Biochemist: The target is a DUF1330 domain-containing protein from Sphingomonadales, and the binder is an antibody Fv.
Target sequence: MAAYFIASVTSHDDGWVADYQANVPPMVARFGGELICRSNQFERFEGEGAAPHYTVIIRFPAMADVQAFMACPDYAPFKVARIAGATSDIFAVAD
Starting heavy and light chains: VH: QVQLVESGGGLVKPGGSLRLSCAASGFTSSKNLTNWVRQAPGKGLEWVGRIISVATSVTTDHAAPVKGRFAISRDDSENTLYLQMNSLKTEDTAVYYCTTPIVVRDEGFLAIFPVWGQGTMVTVSS VL: DIQMTQSPSSLSASVGDRVTITCRAGQSVYDDLNWYQQKPGKAPKLLIYAADELASGVPSRFSGSGSGTDFTLTISSLQREDFATYYCQQYWAFTSFGGGTKVEIK

Backbone model:
Amino acid sequence: MAAYFIASVTSHDDGWVADYQANVPPMVARFGGELICRSNQFERFEGEGAAPHYTVIIRFPAMADVQAFMACPDYAPFKVARIAGATSDIFAVAD
Amino acid sequence: QVQLVESGGGLVKPGGSLRLSCAASGFTSSKNLTNWVRQAPGKGLEWVGRIISVATSVTTDHAAPVKGRFAISRDDSENTLYLQMNSLKTEDTAVYYCTTPIVVRDEGFLAIFPVWGQGTMVTVSS
Amino acid sequence: DIQMTQSPSSLSASVGDRVTITCRAGQSVYDDLNWYQQKPGKAPKLLIYAADELASGVPSRFSGSGSGTDFTLTISSLQREDFATYYCQQYWAFTSFGGGTKVEIK
Repeated sequence: MAAYFIASVTSHDDGWVADYQANVPPMVARFGGELICRSNQFERFEGEGAAPHYTVIIRFPAMADVQAFMACPDYAPFKVARIAGATSDIFAVAD
Repeated sequence: QVQLVESGGGLVKPGGSLRLSCAASGFTSSKNLTNWVRQAPGKGLEWVGRIISVATSVTTDHAAPVKGRFAISRDDSENTLYLQMNSLKTEDTAVYYCTTPIVVRDEGFLAIFPVWGQGTMVTVSS
Repeated sequence: DIQMTQSPSSLSASVGDRVTITCRAGQSVYDDLNWYQQKPGKAPKLLIYAADELASGVPSRFSGSGSGTDFTLTISSLQREDFATYYCQQYWAFTSFGGGTKVEIK
């Protein structure tokens, strides 16, 4: 069953972005992840809160692959840098 | 408002060395200073190498023709990217550019695109 | 690391012609693709970023299209000042360039 990784990110210090974008996509691909959507065109239909700067949707082969990516030691430094420079809301759903 | 200025080019004999500098202004972080690109006279653009920081490590990669001869370093306190060129060959004759990605937020758009300096000429001949 | 194959390597066209240049990536680079114009003795000038976004000050006769692996730069009506070499560049993973397309005006 496919799993959809969904991340909404608002950057407060963009110093992490270039390194993240250059290095993380190959890691996502290593675990079978495929970019479905990357957009900064936000429209709120219900609910409250500020619009995120951008939202990413990635399809993985299974939830276990999302978990493996998130736990990958190679990803950890980029994850730490993102958390330091941005506010993120990240979750995954099984299909 | 971001400006990059390369310097250190000049005439050098085969086997010699030069150190190129790329100074940036208009940035708050030197991590954006990552790549060297060169262009031989009448030829296309050729990537030379890059430097990135990953946690406490620094990683560099170089194109095959320059591997082992060129070294990239970055001085975060001076907001400067360096290219140390050793054992120079005539085929290293080129204009050398530094590039740096910038993050653009424009009408909800977040993208990265490179900014280029004007280049510095390196001529390797006897 | 991502190989970029640009074609044609050169072309000749007349003022007013529609010119199309293509760029193919060895793997998907999504929309992270730039186009540059370079005139002799000058640094490259950004024309298009994010595959289809026109850079500030660039005439509307230039346009970009494509996503994933196949990209196109179009000049709808070639002008004398468009004599130049054009490069594509991906920035999805590190960066790499196409081999260039020299546009010569007859």
Every structure here is computed, and the binding labels derive from scores on those predicted structures, not from measurements. Numbering runs sequentially along each chain. The first variant carries heavy V54→H, heavy P101→S, heavy V103→D and light Y91→R. How does it fare against the start?

Structural biologist: It is far less likely to bind, by the model, so the start remains the incumbent. There, heavy V54 in CDR-H2 lies against the target's P77 and F78, while in CDR-H3 heavy P101 meets the target's A18 and heavy V103 meets its D14 and V17. Light Y91 in CDR-L3 only grazes the target's Q21. The variant's pose is too uncertain to read new contacts. One plausible problem is heavy D103, which would put a negative charge near the target's own D14, but the four substitutions can't be separated.

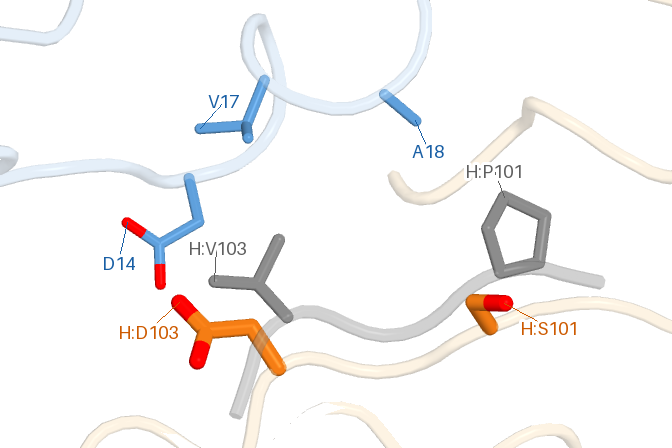
Heavy V103→D and P101→S laid onto the earlier pose, near target D14, V17 and A18; old side chains are gray, new ones orange and target residues blue. Dashes in these pictures mark polar contacts in a single prediction; the text counts only contacts that most of the models share.

Biochemist: From the same start, take heavy G108→P and I112→M in CDR-H3, with light D32→W in CDR-L1 and A93→L in CDR-L3.

Structural biologist: Predicted binding is far weaker, and nothing is carried forward. In the incumbent, light D32 hydrogen-bonds to the target's Q21 and forms a salt bridge with its R38. Heavy I112 sits against the target's V17 and Q21; heavy G108 and light A93 make only slight contact. The new pose can't be trusted in detail. Tryptophan has no charge to offer R38, which probably hurts, though the other three changes may matter too.

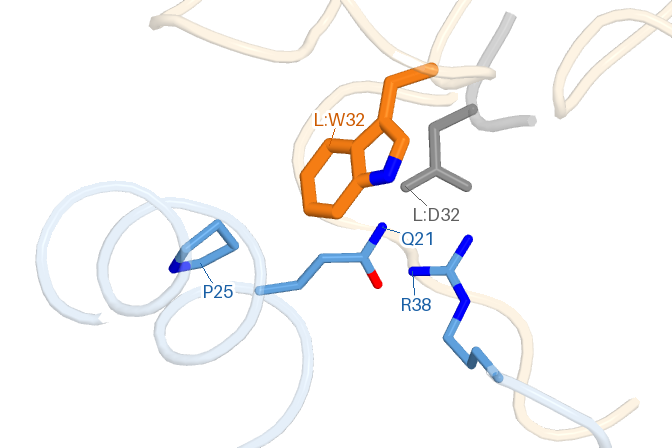
Light D32→W laid onto the earlier pose, near target Q21, P25 and R38.

Biochemist: Next, heavy R50→K in CDR-H2, heavy F109→T and L110→I in CDR-H3, and light Y30→F in CDR-L1.

Structural biologist: This variant is inferior by the score, so the start stays. Light Y30 had rested on the target's L35 and hydrogen-bonded to that residue's backbone. Heavy F109 covered the target's N40, heavy L110 its Y54, and heavy R50 came near N23. The replacement contacts aren't reliably modelled. Phenylalanine lacks tyrosine's hydroxyl, so losing the bond to L35 may contribute; the group offers no cleaner test.

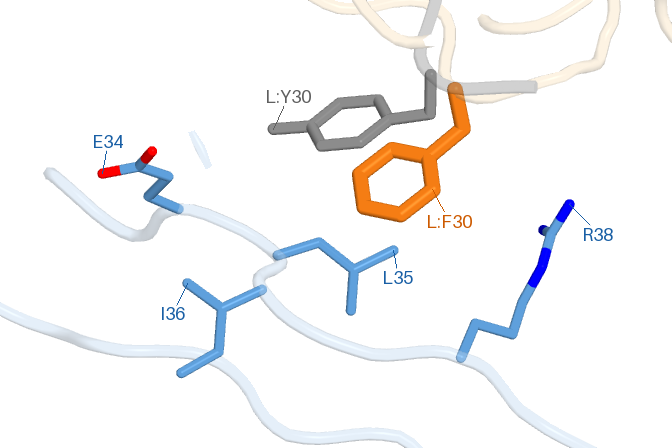
Light Y30→F near target E34, L35, I36 and R38.

Biochemist: Now two neighbours in CDR-H2: heavy I52→N and S53→F.

Structural biologist: The pair is superior by the score, and both substitutions enter the incumbent. Heavy I52 had leaned on the target's D19; N52 instead hydrogen-bonds to the target's N23. Heavy F53 gains a hydrogen bond from its own backbone to D19, where S53 had made little contact. Nearby, heavy R50 now meets the target's A22 and heavy V54 meets D19. A polar side chain probably suits N23 better than isoleucine, but the two changes arrive together.

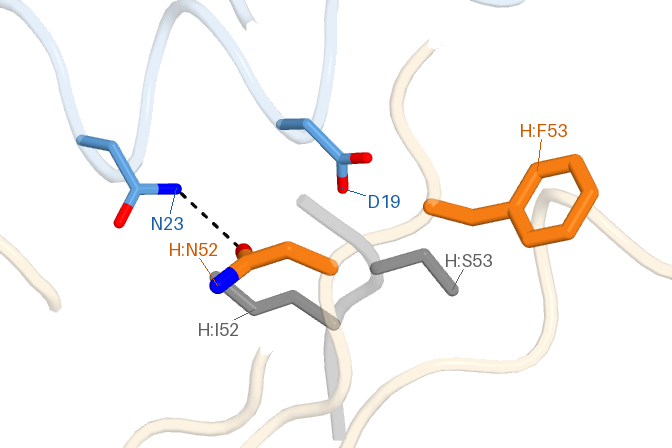
Heavy I52→N and S53→F near target D19 and N23.

Biochemist: On that incumbent, consider heavy F53→R, heavy L110→F, light Y30→S and light D31→I.

Structural biologist: It is more likely to bind, by the model, and all four are carried forward. The pose shifts. Heavy F110 now covers the target's R38, which L110 had only skimmed. Light S30 touches the target's L35 and C37 and hydrogen-bonds to the backbone of R38, replacing Y30's bond to L35. Heavy R53 loses F53's backbone bond to D19, and light I31, like D31, stays marginal near R38. The broad aromatic face of F110 may help over R38, though credit is shared.

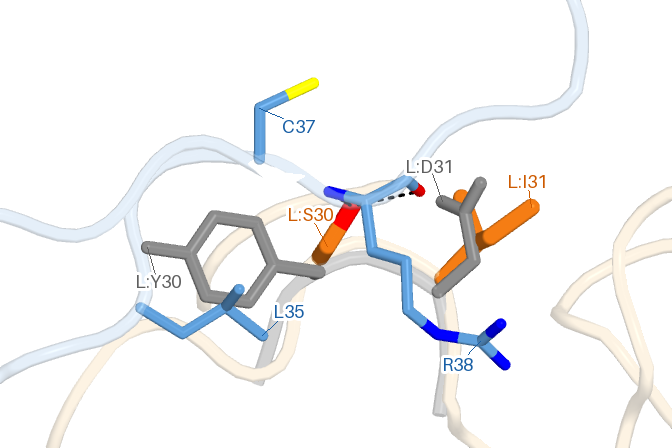
Light Y30→S and D31→I near target L35, C37 and R38, with the old binder laid onto the new pose.

Biochemist: What about heavy K31→R in CDR-H1, heavy R105→F and E107→H in CDR-H3, and light F94→L in CDR-L3?

Structural biologist: Far inferior by the score; the incumbent is unchanged. Its heavy R105 forms a salt bridge with the target's D14 and hydrogen-bonds to the backbone of S11. Heavy E107 lies against the target's H53 and light F94 against its P26, while heavy K31 has no lasting contact. The variant's own contacts are unclear. Phenylalanine cannot supply arginine's charge to D14, a likely cost within this mixed set.

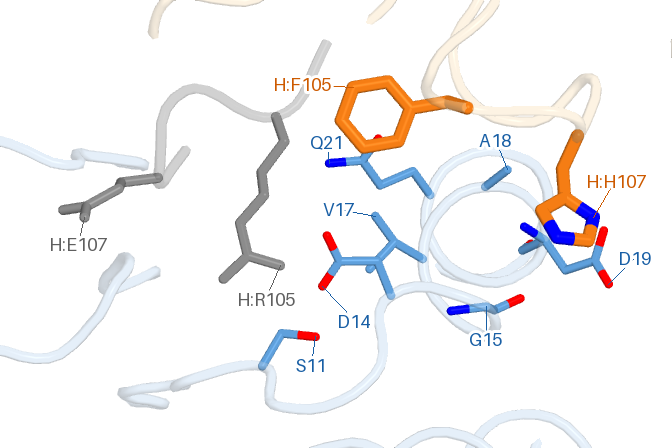
Heavy R105→F and E107→H laid onto the earlier pose, near target S11, D14, G15, V17, A18, D19 and Q21.

Biochemist: Two light-chain substitutions follow: S30→N in CDR-L1 and Y91→D in CDR-L3.

Structural biologist: The model makes this variant far less likely to bind, and neither change is kept. Light S30 had touched the target's L35 and C37 and bonded to R38's backbone; light Y91 had sat loosely beside the target's A22. What replaces those contacts is uncertain. Asparagine is still polar, so lost polarity doesn't explain position 30. The new charge of D91 beside nonpolar A22 may be unfavorable, but the pair isn't resolved.

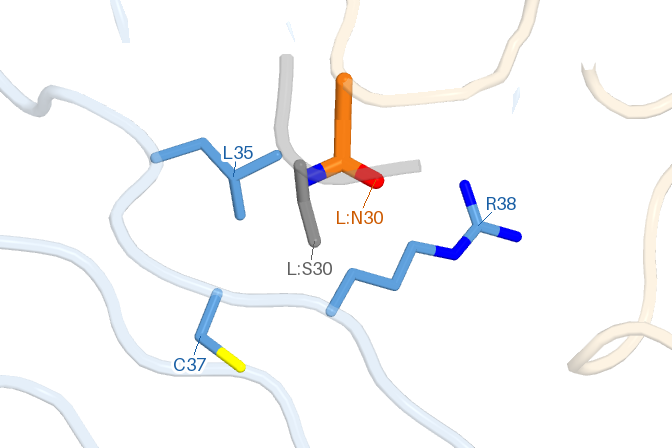
Light S30→N near target L35, C37 and R38.

Biochemist: Then heavy N52→T, R105→K, E107→G and F109→L.

Structural biologist: Predicted binding drops sharply, so the incumbent holds. Heavy T52 keeps the hydrogen bond to the target's N23 and adds contact with it. Heavy K105, however, merely nears D14, losing R105's salt bridge and its bond to S11's backbone. Heavy G107 gives up the target's H53, and L109 keeps V17 and Y54 but loses F109's contacts with S11 and D14 and its backbone bond to Q21. The weakened hold on D14 is a reasonable suspect, not an isolated cause.

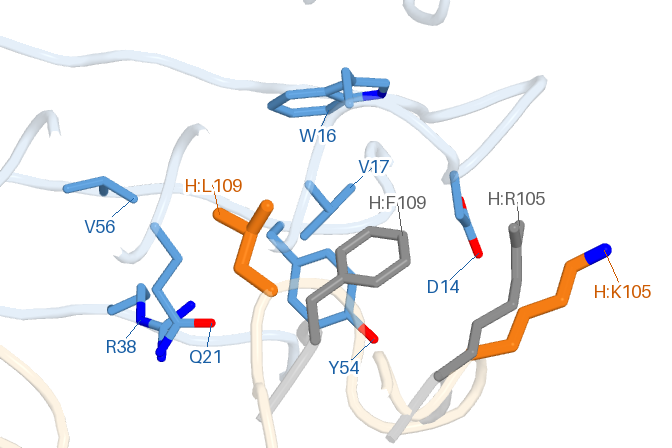
Heavy F109→L and R105→K near target D14, W16, V17, Q21, R38, Y54 and V56.

Biochemist: And heavy L33→P in CDR-H1, with V54→F in CDR-H2 and F109→L in CDR-H3?

Structural biologist: This one is also far inferior by the score, and none of it is retained. Yet heavy P33 still touches the target's A22, as L33 did, and heavy F54 adds P77 to V54's contact with F78. Heavy L109 again loses S11, D14 and the backbone bond to Q21. That smaller side chain reaches less of the target, but the contacts don't fully explain so large a fall.

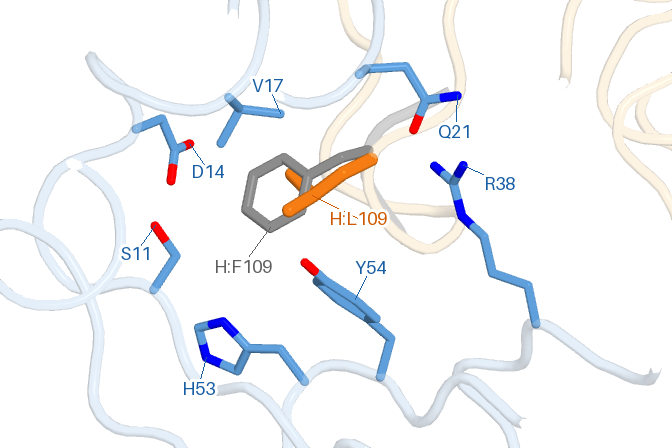
Heavy F109→L near target S11, D14, V17, Q21, R38, H53 and Y54.

Biochemist: Heavy V54→F appears again, now with heavy E107→S, heavy I112→F and light A93→V.

Structural biologist: Predicted binding is stronger, and all four join the incumbent. Heavy F54 spans the target's D19, P77, F78 and A81, whereas V54 met only F78. Heavy S107 swaps E107's contact with H53 for a backbone hydrogen bond to N40. Light V93 reaches both P25 and P26 of the target; A93 reached only P25. Position 112 has no steady contact either way. The larger, aromatic F54 plausibly accounts for its wider reach, but its earlier appearance shows it isn't sufficient alone.

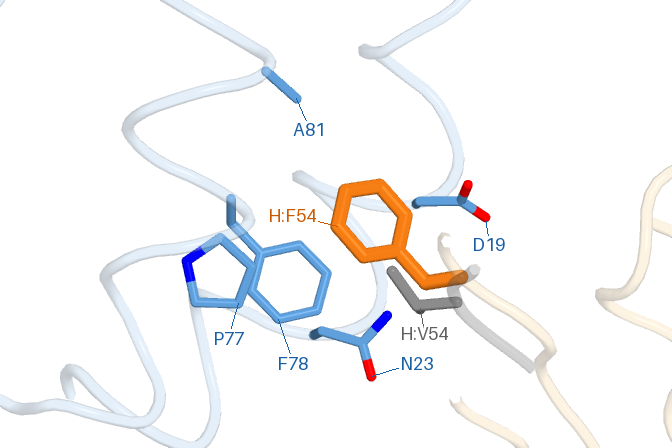
Heavy V54→F near target D19, N23, P77, F78 and A81.

Biochemist: Against that design, try heavy F54→K, heavy F109→L, light D32→Y and light V93→A.

Structural biologist: The variant is far less likely to bind, by the model; the incumbent stands. The pose moves, and heavy K54 loses all steady contact. Light Y32 trades D32's salt bridge with the target's R38 for a hydrogen bond and added contact with Q21, and light A93 keeps only P26. Heavy L109 now meets R38, N40 and Y54. Heavy R53 gains a bond to G15's backbone, evidently without rescuing the score. Charged lysine is probably a poor match for the nonpolar patch at P77 and F78.

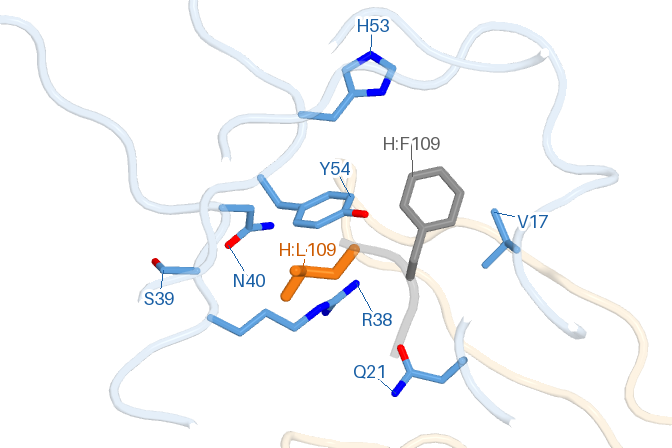
Heavy F109→L near target V17, Q21, R38, S39, N40, H53 and Y54.

Biochemist: Consider heavy N52→T and F109→L together, plus light L33→V in CDR-L1.

Structural biologist: By the score this is superior, and all three are carried forward. Heavy T52 keeps its hydrogen bond to the target's N23 and gains contact there. Heavy L109 settles against R38, S39, N40 and Y54, while heavy N32 newly bonds to D19. There are losses: heavy R105 gives up S11's backbone, and heavy F110 exchanges R38 for D14. Light position 33 has no steady contact before or after. Threonine, both polar and partly nonpolar, may suit N23, but the same T52 and L109 also occur in weaker-scoring company, so context matters.

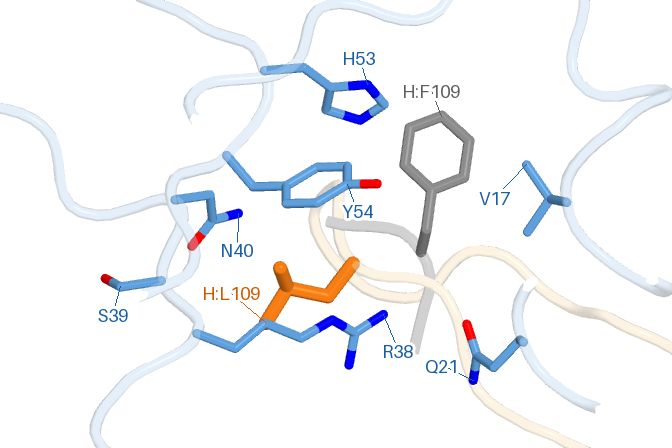
Heavy F109→L near target V17, Q21, R38, S39, N40, H53 and Y54.

Biochemist: With those in place, what do heavy F112→Y, light Q27→F and light S28→N do?

Structural biologist: Predicted binding becomes far weaker, so all three are dropped. In the incumbent, heavy F112 contacts the target's Q21 and A22; Y112 has no steady contact. Light F27 likewise loses Q27's contact with E34. Light N28 actually gains a hydrogen bond to L35's backbone, and light D32 exchanges its bond to Q21 for a salt bridge with R38. Tyrosine's added hydroxyl may sit poorly near nonpolar A22, though the light-chain changes blur the test.

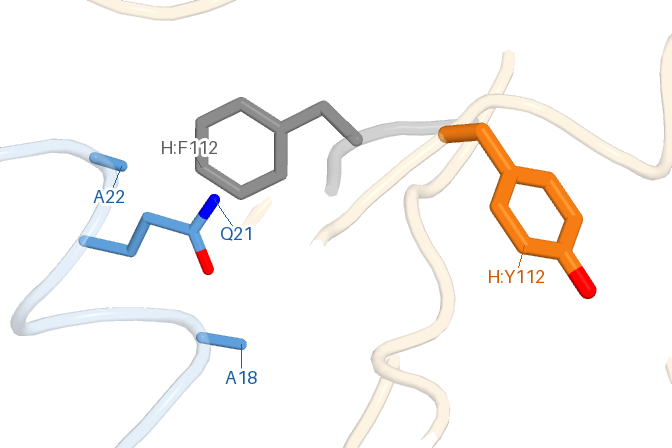
Heavy F112→Y near target A18, Q21 and A22.

Biochemist: Now heavy L33→R, F54→I, F110→L and A111→F, all on the heavy chain.

Structural biologist: The result is far inferior by the score, and the incumbent remains. Heavy F110 had touched the target's D14, V17 and Y54, with backbone bonds to Q21 and R38; L110 retains only V17. Heavy I54 keeps P77 and F78 but loses D19, R33 still meets A22, and F111 finds no steady contact. Heavy N32 also loses D19. Leucine's smaller, nonaromatic side chain may explain part of the loss at 110, within a four-part change.

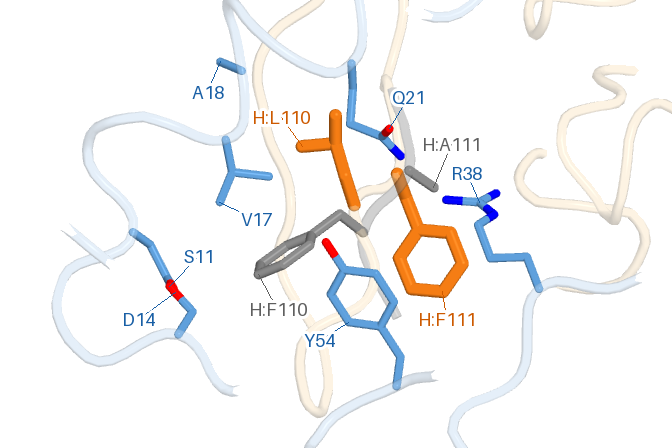
Heavy F110→L and A111→F near target S11, D14, V17, A18, Q21, R38 and Y54.

Biochemist: And heavy R105→F with heavy F112→Y and light D32→N?

Structural biologist: The model again puts this far below the incumbent, which is kept. Heavy F105 does contact the target's D14 and V17, but R105's salt bridge with D14 is gone. Heavy Y112 loses Q21 and A22, and light N32 loses D32's hydrogen bond to Q21. The pose shifts, taking heavy N32 and F54 away from D19. Contact without a positive charge probably doesn't replace the salt bridge, although three changes share the result.

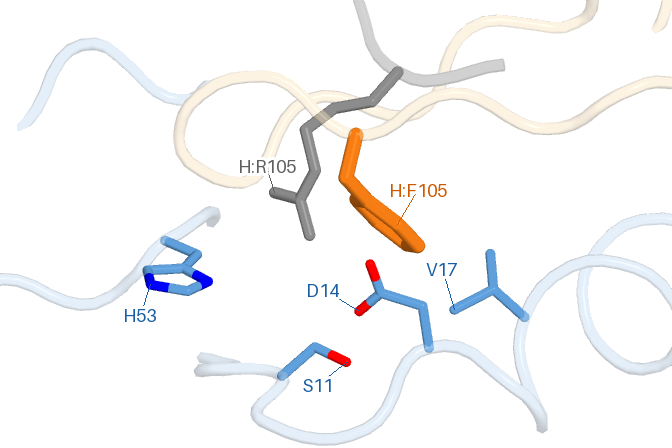
Heavy R105→F near target S11, D14, V17 and H53.

Biochemist: Which design is the overall best?

Structural biologist: The one that took in heavy N52→T, heavy F109→L and light L33→V. It is far superior to the start by the score.
Final heavy and light chains: VH: QVQLVESGGGLVKPGGSLRLSCAASGFTSSKNLTNWVRQAPGKGLEWVGRITRFATSVTTDHAAPVKGRFAISRDDSENTLYLQMNSLKTEDTAVYYCTTPIVVRDSGLFAFFPVWGQGTMVTVSS VL: DIQMTQSPSSLSASVGDRVTITCRAGQSVSIDVNWYQQKPGKAPKLLIYAADELASGVPSRFSGSGSGTDFTLTISSLQREDFATYYCQQYWVFTSFGGGTKVEIK

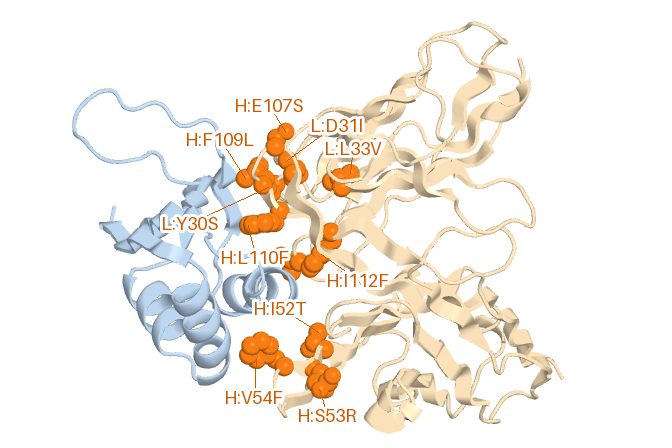
The whole final complex, with the target pale blue, the binder pale orange and the side chains that differ from the start as orange spheres.

Biochemist: So what does this target want from a binder?

Structural biologist: The predictions favor an arginine at heavy 105 to pair with the target's D14; lysine and phenylalanine appear only in losing variants. They favor phenylalanine at heavy 54, against P77 and F78, where histidine, lysine and isoleucine all fare badly in combination. Phenylalanine also looks best at heavy 110, by D14, V17 and Y54, and at heavy 112, by Q21 and A22, where tyrosine loses contact twice. At heavy 52, a small polar residue suits N23. On the light chain, the predictions favor keeping D32 near Q21 and R38, serine at 30, and valine at 93 against P25 and P26. Heavy L109 is conditional: it features in three losing variants and one winner. What to avoid is charge against the P77 and F78 patch, an acid near D14, and loss of the acid facing R38. Since nearly every substitution was tested in company, these are leanings, not proven rules.